The target is a bleomycin resistance protein from Rhodobacterales, a member of a family known for sequestering the antibiotic bleomycin. The site addressed here combines a patch of strands with the loops beside it, and the binder is a 75-residue miniprotein that meets it with two helices.

Target sequence: MAPISFLETAPIFRSYDEAKARDFYIDWLGFEVSFEHRFAPELPLYMGVQRAGFVLHLSEHHGDATPGSTAFVRMTGIEDFHDEILARPNRNNRPGLDRMPWGLQVEVTDPFGNRIRFCE

Starting binder sequence: DKELEYFLAQQMLRIYIRMARNGELGSKDVRREVDLFIKFVEKLLKEMDPKDPNAISIRKLFEELLKAIEEYDSQ

Predicted structure:
Amino acid sequence: MAPISFLETAPIFRSYDEAKARDFYIDWLGFEVSFEHRFAPELPLYMGVQRAGFVLHLSEHHGDATPGSTAFVRMTGIEDFHDEILARPNRNNRPGLDRMPWGLQVEVTDPFGNRIRFCE
Amino acid sequence: DKELEYFLAQQMLRIYIRMARNGELGSKDVRREVDLFIKFVEKLLKEMDPKDPNAISIRKLFEELLKAIEEYDSQ
């Protein structure tokens, strides 16, 4: 009997628009697409994205994810990450680098109301 | 990727069953999505080996979905 092991965690965030998702996650946050799937051309997109071990799924299917989800993500290199995303143009996002009791934090909000709190 | 497709089909079948049982099929956009997905599942099952464990699971869930929709529509 193998010991219990949790391998990969993938929050599923609600997406309403492929182009907006790519602009935010790929072009701005620097994630890469792991896979994408549609059952048929007229059916919704399910897309996996990842960066440096942080795995996220974006679902356009009704009922698959609740809008406005939040993920808390421990990381290293947050000052470099903050510099990186501020150096890229994004009309709706200029997040701060905030000193919190639990660490340095950058919070981003995607076009669909989901949030990610990156924290070192 | 057929394994990814089978996995996602089973996931969406379970989600749509829950939505039907919770009375959440009232939106035209939701119902169109579900109806199109049903057509996809019908095609998928015709193409799969009926002895494949994935096909057995998908068929069972599909029958459950059709029943849940029938019950929803009869309200």
């Amino acid at each position: 009997m193998a010991p219990i092991s949790f391998l990969e965690t993938a929050p599923i965030f609600r997406s309403y628009d492929e182009a907006k998702a790519r602009d935010f996650y790929i072009d701005w946050l620097g994630f890469e697409v792991s896979f994408e799937h549609r059952f048929a051309p007229e059916l919704p997109l399910y897309m996996g994205v990842q960066r440096a071990g942080f795995v996220l799924h974006l679902s356009e299917h009704h009922g698959d994810a609740t809008p406005g989800s939040t993920a808390f993500v421990r990381m290293t290199g947050i000052e470099d990450f903050h510099d990186e995303i501020l150096a890229r143009p994004n009309r709706n996002n200029r997040p701060g680098l905030d000193r919190m009791p639990w660490g340095l934090q950058v919070e981003v909000t995607d076009p669909f109301g989901n949030r990610i709190r990156f924290c070192e | 990727d057929k394994e990814l497709e089978y996995f996602l089909a089973q996931q969406m079948l379970r989600i749509y069953i829950r939505m039907a049982r919770n009375g959440e099929l009232g939106s035209k956009d939701v119902r169109r999505e579900v109806d199109l997905f049903i057509k996809f599942v019908e095609k998928l099952l015709k193409e799969m080996d009926p002895k494949d464990p994935n096909a057995i699971s998908i068929r069972k869930l599909f029958e459950e979905l059709l029943k849940a929709i029938e019950e929803y529509d009869s309200q």

At the start, the binder's first helix runs from the target's strand residues Phe35, His37 and Tyr46, past its loop residue Phe39, to its loop spanning His61 to Asp64. The second helix also reaches the target's Phe39 and His62, and covers its Glu42, Leu43 and Pro44. All structures and binding outcomes described here are computed predictions, and none has been measured in the laboratory.

## Step 1: positions 15 and 30

Changing the binder's isoleucine 15 to valine and valine 30 to alanine is predicted to improve binding. The smaller side chains keep their partners: Val15 rests on the target's Gly63 and Asp64, and Ala30 on its His62. The binder's Tyr16 also gains a hydrogen bond to target His61, which suggests that trimming lets this loop settle against the helices. Both replacements are carried forward.

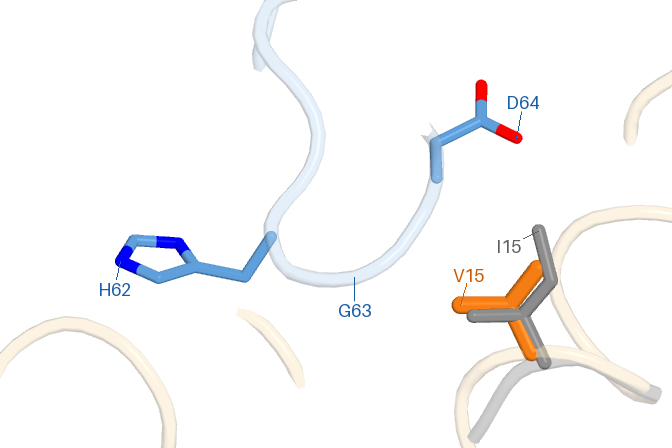
Isoleucine 15 to valine, with the old side chain in gray, the new one in orange, and target His62, Gly63 and Asp64 in blue. Throughout, dashed lines are the polar contacts of just the one model drawn; the text goes by what most predictions agree on, which may be fewer bonds.

## Step 2: positions 9 and 37

With alanine 9 to glutamate and phenylalanine 37 to lysine, the modelled interaction gets weaker. Glu9 forms a hydrogen bond to target His37, but the binder's Glu5 loses its own, and both Glu5 and Leu8 leave target Phe39. Charged groups probably make poor neighbors for that nonpolar ring. Neither replacement is kept.

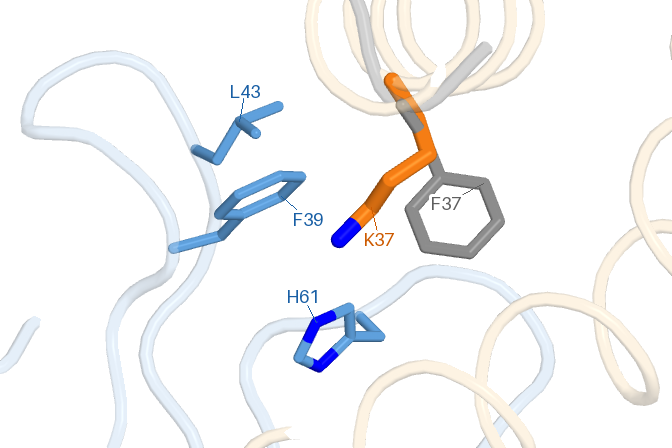
Phenylalanine 37 to lysine, beside target Phe39, Leu43 and His61.

## Step 3: positions 11 and 12

Glutamine 11 to histidine, together with methionine 12 to isoleucine, is predicted to be advantageous. Gln11 has no lasting partner, whereas His11 lies against target Asp64 and hydrogen bonds to it. Ile12 gives up methionine's contact with that aspartate but stays on target Phe39 and His61, and the binder's Phe37 now reaches target Leu43. A polar partner plausibly suits the aspartate better, though the two effects cannot be separated. This becomes the best design so far.

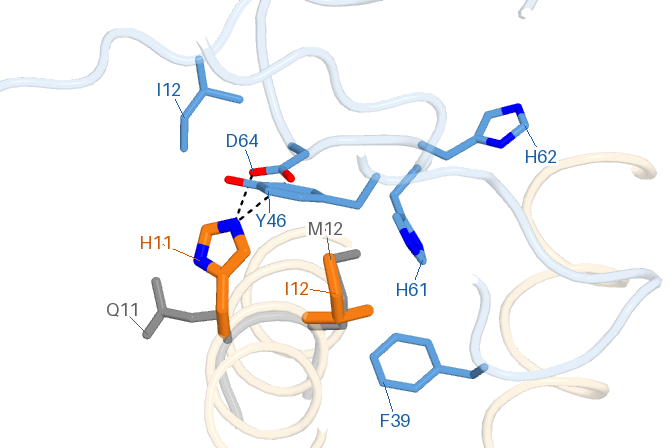
Methionine 12 to isoleucine and glutamine 11 to histidine, with target Phe39, Tyr46, His61 and Asp64.

## Step 4: positions 9, 12, 15 and 30

This step combines alanine 9 to serine, isoleucine 12 to methionine, valine 15 to phenylalanine and alanine 30 to glycine, and the result is expected to be a far weaker binder. It cannot be placed reliably on the target, so there are no new contacts to compare. Phenylalanine may crowd the target's Gly63 and Asp64, and glycine may loosen the second helix, but both ideas are conjecture. The set is discarded.

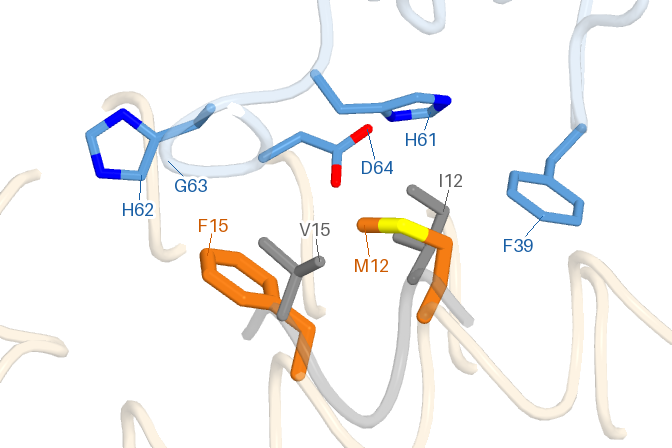
Isoleucine 12 to methionine and valine 15 to phenylalanine, with target Phe39 and His61 to Asp64.

## Step 5: positions 4 and 29

After leucine 4 to phenylalanine and aspartate 29 to lysine, the design is predicted to bind worse. Phe4 adds target His37 to leucine's contact with target Phe35, and Lys29 leans on target His62, which the aspartate only grazes. These added contacts do not explain the outcome, and the step 3 design stands.

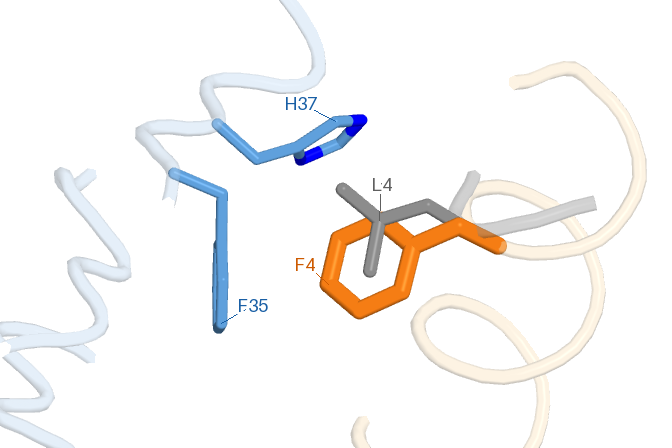
Leucine 4 to phenylalanine, next to target Phe35 and His37.

## Step 6: positions 12 and 33

Isoleucine 12 to valine with glutamate 33 to lysine is predicted to be damaging. Val12 keeps the same partners, but Lys33 loses the hydrogen bonds that glutamate makes to the backbone and side chain of target His62. The binder's Asp29 picks up a bond to that histidine, while its Tyr16 lets go of target His61. Lysine cannot accept hydrogen bonds as a carboxylate does, which may account for the loss. Both replacements are dropped.

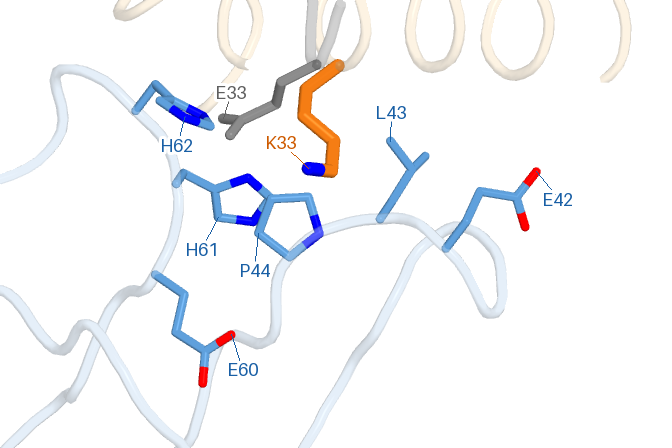
Glutamate 33 to lysine, near target Leu43, Pro44, His61 and His62.

## Step 7: positions 9 and 33

Alanine 9 to phenylalanine and glutamate 33 to serine make the modelled interaction much weaker. Phe9 touches target Phe39, as alanine does. Ser33 still hydrogen bonds to target His62, but loses the backbone bond and the packing against target Pro44, His61 and His62. Reach therefore seems to matter here as well as polarity, although the bulk at position 9 may share the blame. Neither is retained.

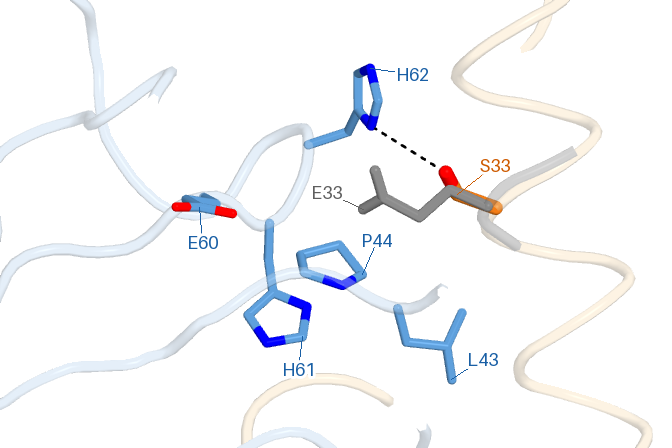
Glutamate 33 to serine, with target Pro44, His61 and His62.

## Step 8: positions 11 and 30

Changing histidine 11 to lysine and alanine 30 to leucine gives what is expected to be a weaker binder. Lys11 trades histidine's hydrogen bond for a salt bridge with target Asp64 and touches target Tyr46. Leu30 stays on target His62, but the bond from binder Tyr16 to target His61 disappears. The larger leucine may disturb this loop by more than a salt bridge can repay. The pair is set aside.

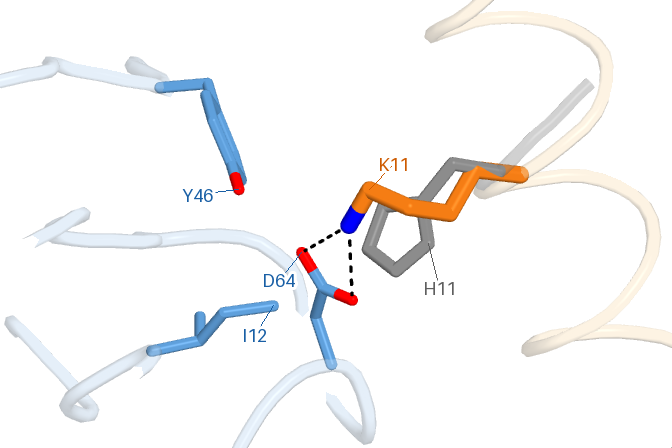
Histidine 11 to lysine, with the target's Ile12, Tyr46 and Asp64.

## Step 9: positions 8 and 40

Leucine 8 to glutamate, paired with phenylalanine 40 to tryptophan, is predicted to worsen binding. Leu8 spans the target's His37, Phe39 and Tyr46, whereas Glu8 holds only Phe39, and the binder's Leu4 slips off target Phe35. Trp40 gains a hydrogen bond to the backbone of target Phe39, but this apparently cannot offset the loss of nonpolar cover on the strands. Neither replacement stays.

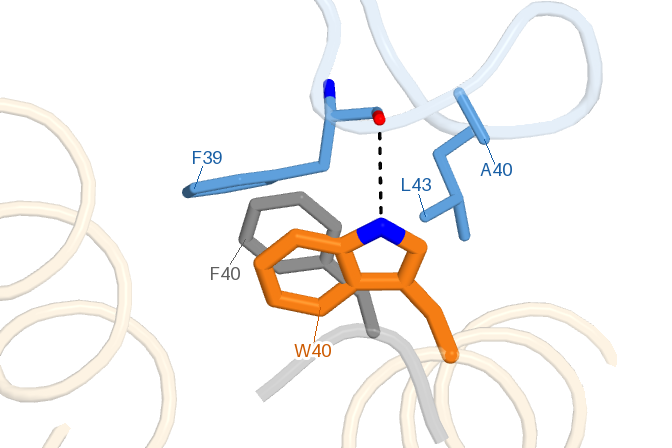
Phenylalanine 40 to tryptophan, beside the target's Phe39, Ala40 and Leu43.

## Step 10: positions 3 and 15

With glutamate 3 to lysine and valine 15 to isoleucine, the modelled interaction weakens. Position 3 has no consistent target contact in either form, and Ile15 meets target Gly63 and Asp64 just as valine does. The contacts offer no explanation, although the direction agrees with step 1. The step 3 design remains the best so far.

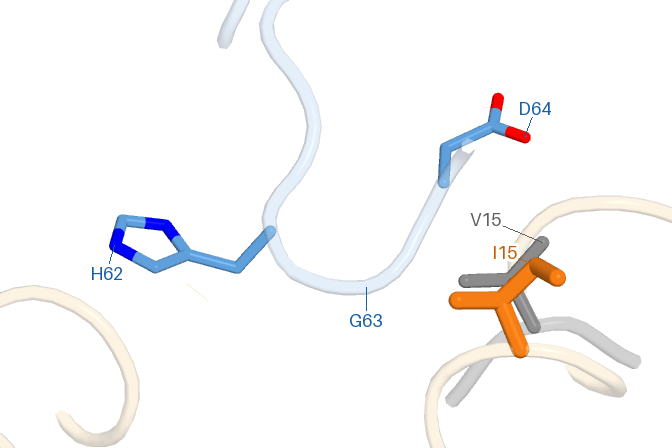
Valine 15 to isoleucine, with target His62, Gly63 and Asp64.

## Step 11: positions 33 and 37

Glutamate 33 to histidine and phenylalanine 37 to tyrosine are together predicted to be very damaging. His33 lies against target Leu43, Pro44 and His62 without glutamate's hydrogen bonds. Tyr37 keeps target Phe39 but loses target Leu43, and the binder's Tyr16 no longer bonds to target His61. Packing alone seems a poor substitute for the carboxylate, and both replacements are rejected.

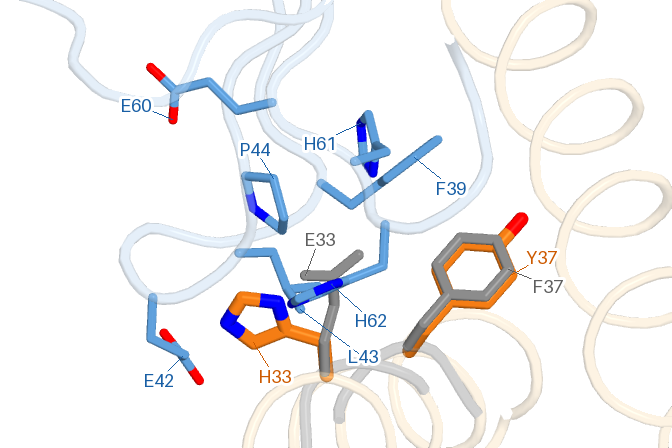
Glutamate 33 to histidine and phenylalanine 37 to tyrosine, with target Phe39, Leu43, Pro44 and His62.

## Step 12: positions 30 and 33

A design carrying alanine 30 to asparagine and glutamate 33 to tyrosine is predicted to bind far worse. Asn30 adds a hydrogen bond to target His62, but Tyr33 leaves that histidine altogether and rests on target Leu43 and Pro44. As in steps 6 and 11, a bond supplied from another position does not appear to stand in for glutamate's. The pair is not kept.

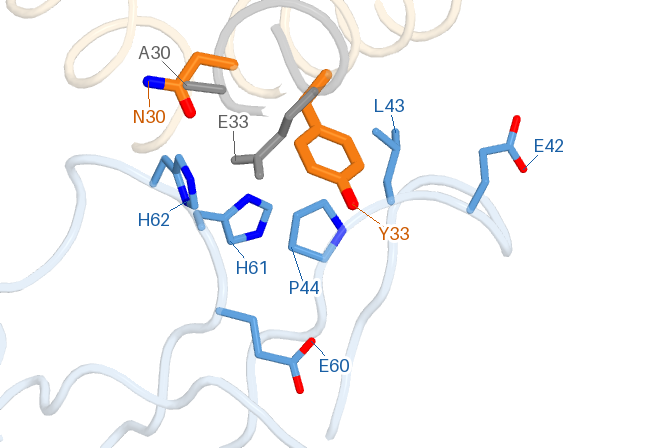
Glutamate 33 to tyrosine and alanine 30 to asparagine, near target Leu43, Pro44 and His62.

## Step 13: positions 8, 9, 29 and 36

The replacements are leucine 8 to isoleucine, alanine 9 to tyrosine, aspartate 29 to serine and leucine 36 to phenylalanine, and the modelled interaction gets much weaker. Ile8 adds target Phe35, Ser29 bonds to target His62, and Tyr9 and Phe36 retain their predecessors' partners. However, the binder's Glu5 loses its bond to target His37 and its contact with target Phe39. Step 2 shows the same losses, so some larger residues at position 9 may displace Glu5. All four are dropped.

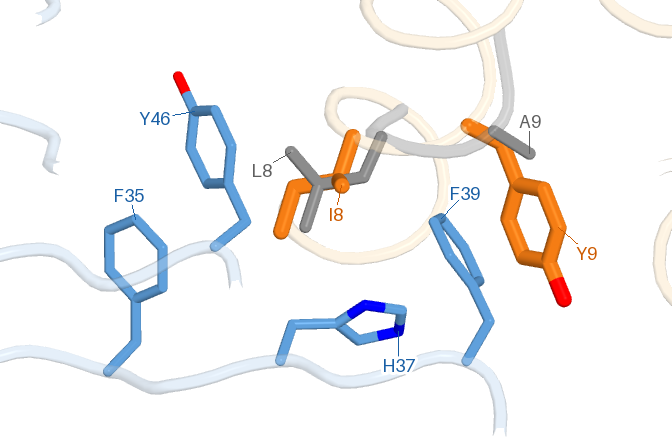
Leucine 8 to isoleucine and alanine 9 to tyrosine, with target Phe35, His37, Phe39 and Tyr46.

## Step 14: positions 30 and 36

Alanine 30 to leucine with leucine 36 to valine is expected to give a much weaker binder. Position 30 still meets target His62, and position 36 target Glu42 and Leu43, so the contacts leave the result unexplained. Leucine may be too large at 30, and valine is shorter and less suited to a helix than the leucine it replaces. Neither is adopted.

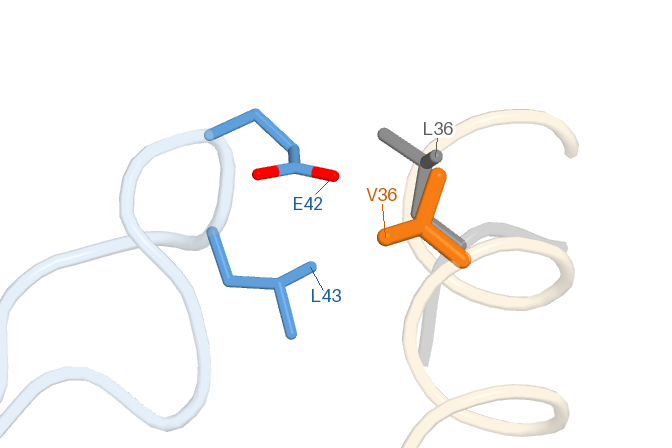
Leucine 36 to valine, beside target Glu42 and Leu43.

## Step 15: positions 9 and 30

Changing alanine 9 to valine and alanine 30 to valine is predicted to be damaging. The valines touch target Phe39 and His62 respectively, as the alanines do, while binder Phe37 loses target Leu43. Even modest extra bulk may hold the helices away from the target. Both alanines stay.

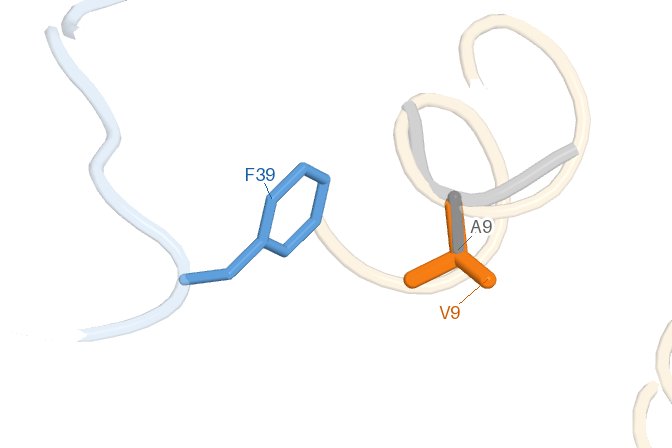
Alanine 9 to valine, next to target Phe39.

## Step 16: positions 16, 19, 30 and 33

Tyrosine 16 to histidine, methionine 19 to histidine, alanine 30 to tyrosine and glutamate 33 to leucine yield a design predicted to bind far worse. His16 loses tyrosine's hydrogen bond to target His61. His19 and Leu33 both leave target His62, although Tyr30 remains against it. Stripping this loop of its polar partners is a likely cause, and the set is discarded.

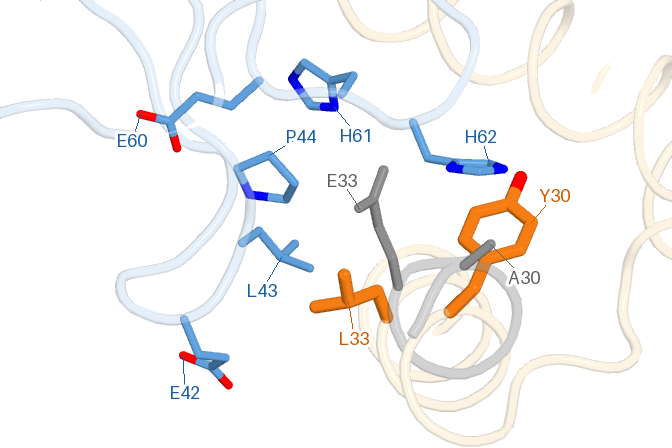
Glutamate 33 to leucine and alanine 30 to tyrosine, with target Leu43, Pro44, His61 and His62.

## Step 17: positions 7, 19, 28 and 40

With phenylalanine 7 to methionine, methionine 19 to valine, lysine 28 to proline and phenylalanine 40 to alanine, the modelled interaction gets stronger. Positions 7 and 28 have no persistent target partner before or after. Val19 keeps target His62 but releases Gly63, and the binder's Ala40 still touches target Phe39. Binder Glu33 loses its bond to the His62 side chain while keeping the backbone bond, and binder Phe37 loses target Leu43.

These contacts do not account for the gain. Proline near the start of the second helix may steady it, or smaller side chains may ease the fit, but no replacement can be credited alone. All four pass into the best design so far.

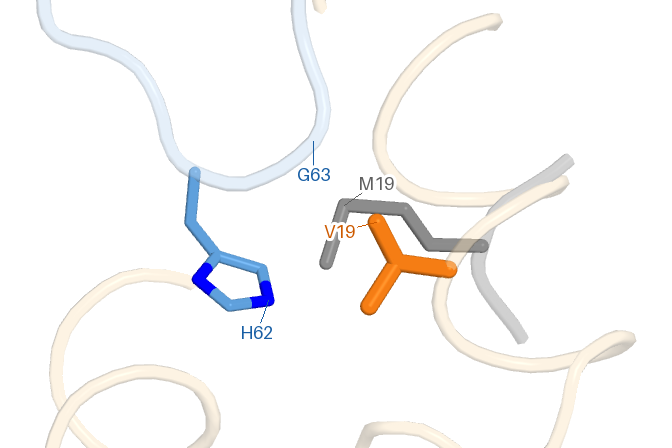
Methionine 19 to valine, beside target His62 and Gly63.

## Step 18: positions 11, 15, 19 and 40

Histidine 11 to glutamine, valine 15 to threonine, valine 19 to methionine and alanine 40 to phenylalanine are together predicted to weaken binding. Gln11 still hydrogen bonds to target Asp64 but no longer lies against it, and Thr15 adds a bond to the same residue. The contacts lost in step 17 also return. Extra hydrogen bonds need not help, perhaps because polar groups must shed water to form them. The step 17 design stands.

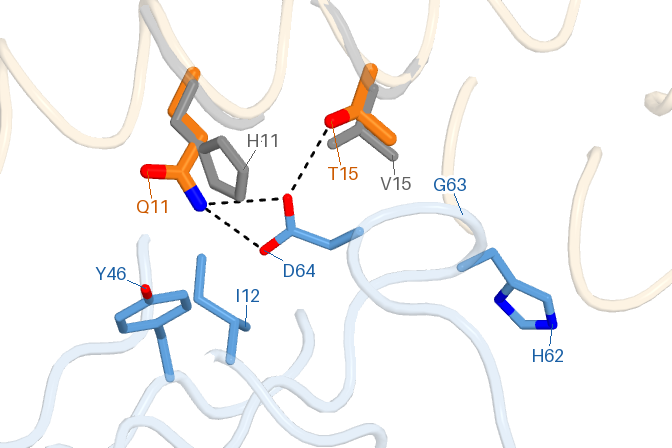
Valine 15 to threonine and histidine 11 to glutamine, with target Tyr46, Gly63 and Asp64.

## Step 19: positions 9 and 15

After alanine 9 to leucine and valine 15 to arginine, the design is expected to be a far weaker binder. Leu9 remains on target Phe39, while Arg15 loses target Gly63 and touches Asp64 without forming a salt bridge. Binder Glu24 gains a bond to target His62, but binder Leu36 loses target Leu43. Both new side chains may be too large for their places, and neither is kept.

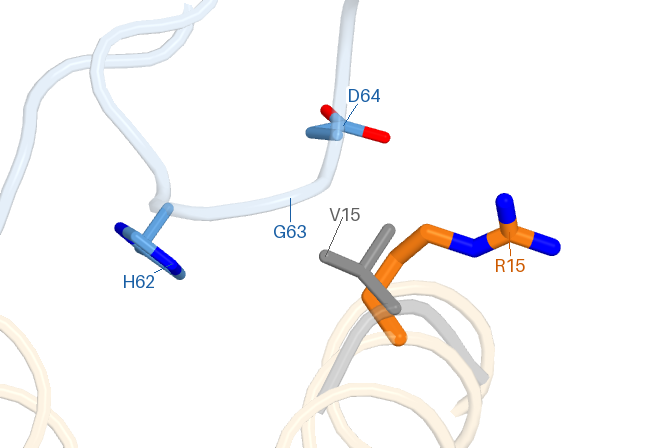
Valine 15 to arginine, with target His62, Gly63 and Asp64.

## What the target wants from a binder

The best design overall is that of step 17, which also carries the replacements of steps 1 and 3. It is predicted to bind far better than the starting design, and its interface is modelled with confidence.

Final binder sequence: DKELEYMLAQHILRVYIRVARNGELGSPDARREVDLFIKAVEKLLKEMDPKDPNAISIRKLFEELLKAIEEYDSQ

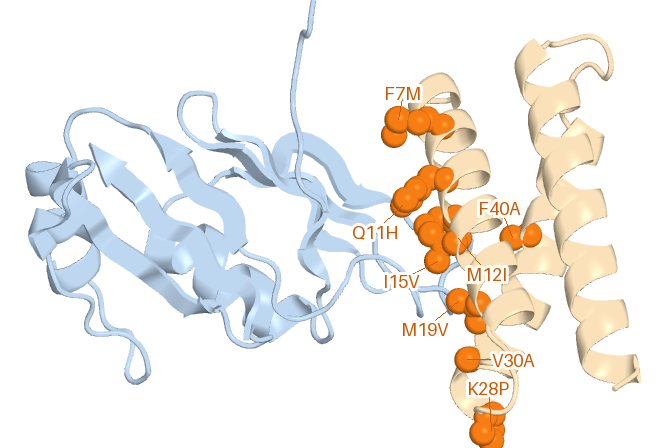
The whole final complex, with the target in pale blue, the binder in pale orange and the side chains that differ from the start as orange spheres.

Because the replacements always come in groups, the preferences at single positions are inferences. Around the target's Phe39, the predictions favor nonpolar cover from the binder's Leu8, Ala9, Ile12 and Phe37, with alanine sufficient at 40. At the edges, binder Leu4 meets target Phe35, Glu5 hydrogen bonds to target His37, and Leu36 covers target Glu42 and Leu43.

Along the target's loop from His61 to Asp64, they favor well-placed polar groups: glutamate at binder position 33 for the His62 backbone, tyrosine at 16 for His61 and histidine at 11 for Asp64. Between these they favor compact side chains, with valine at 15 and 19 and alanine at 30.

The predictions disfavor designs that replace Glu33, enlarge positions 9, 15 or 30, or put charge at 8, 9 or 37. On this target they appear to reward a close fit more than added contacts.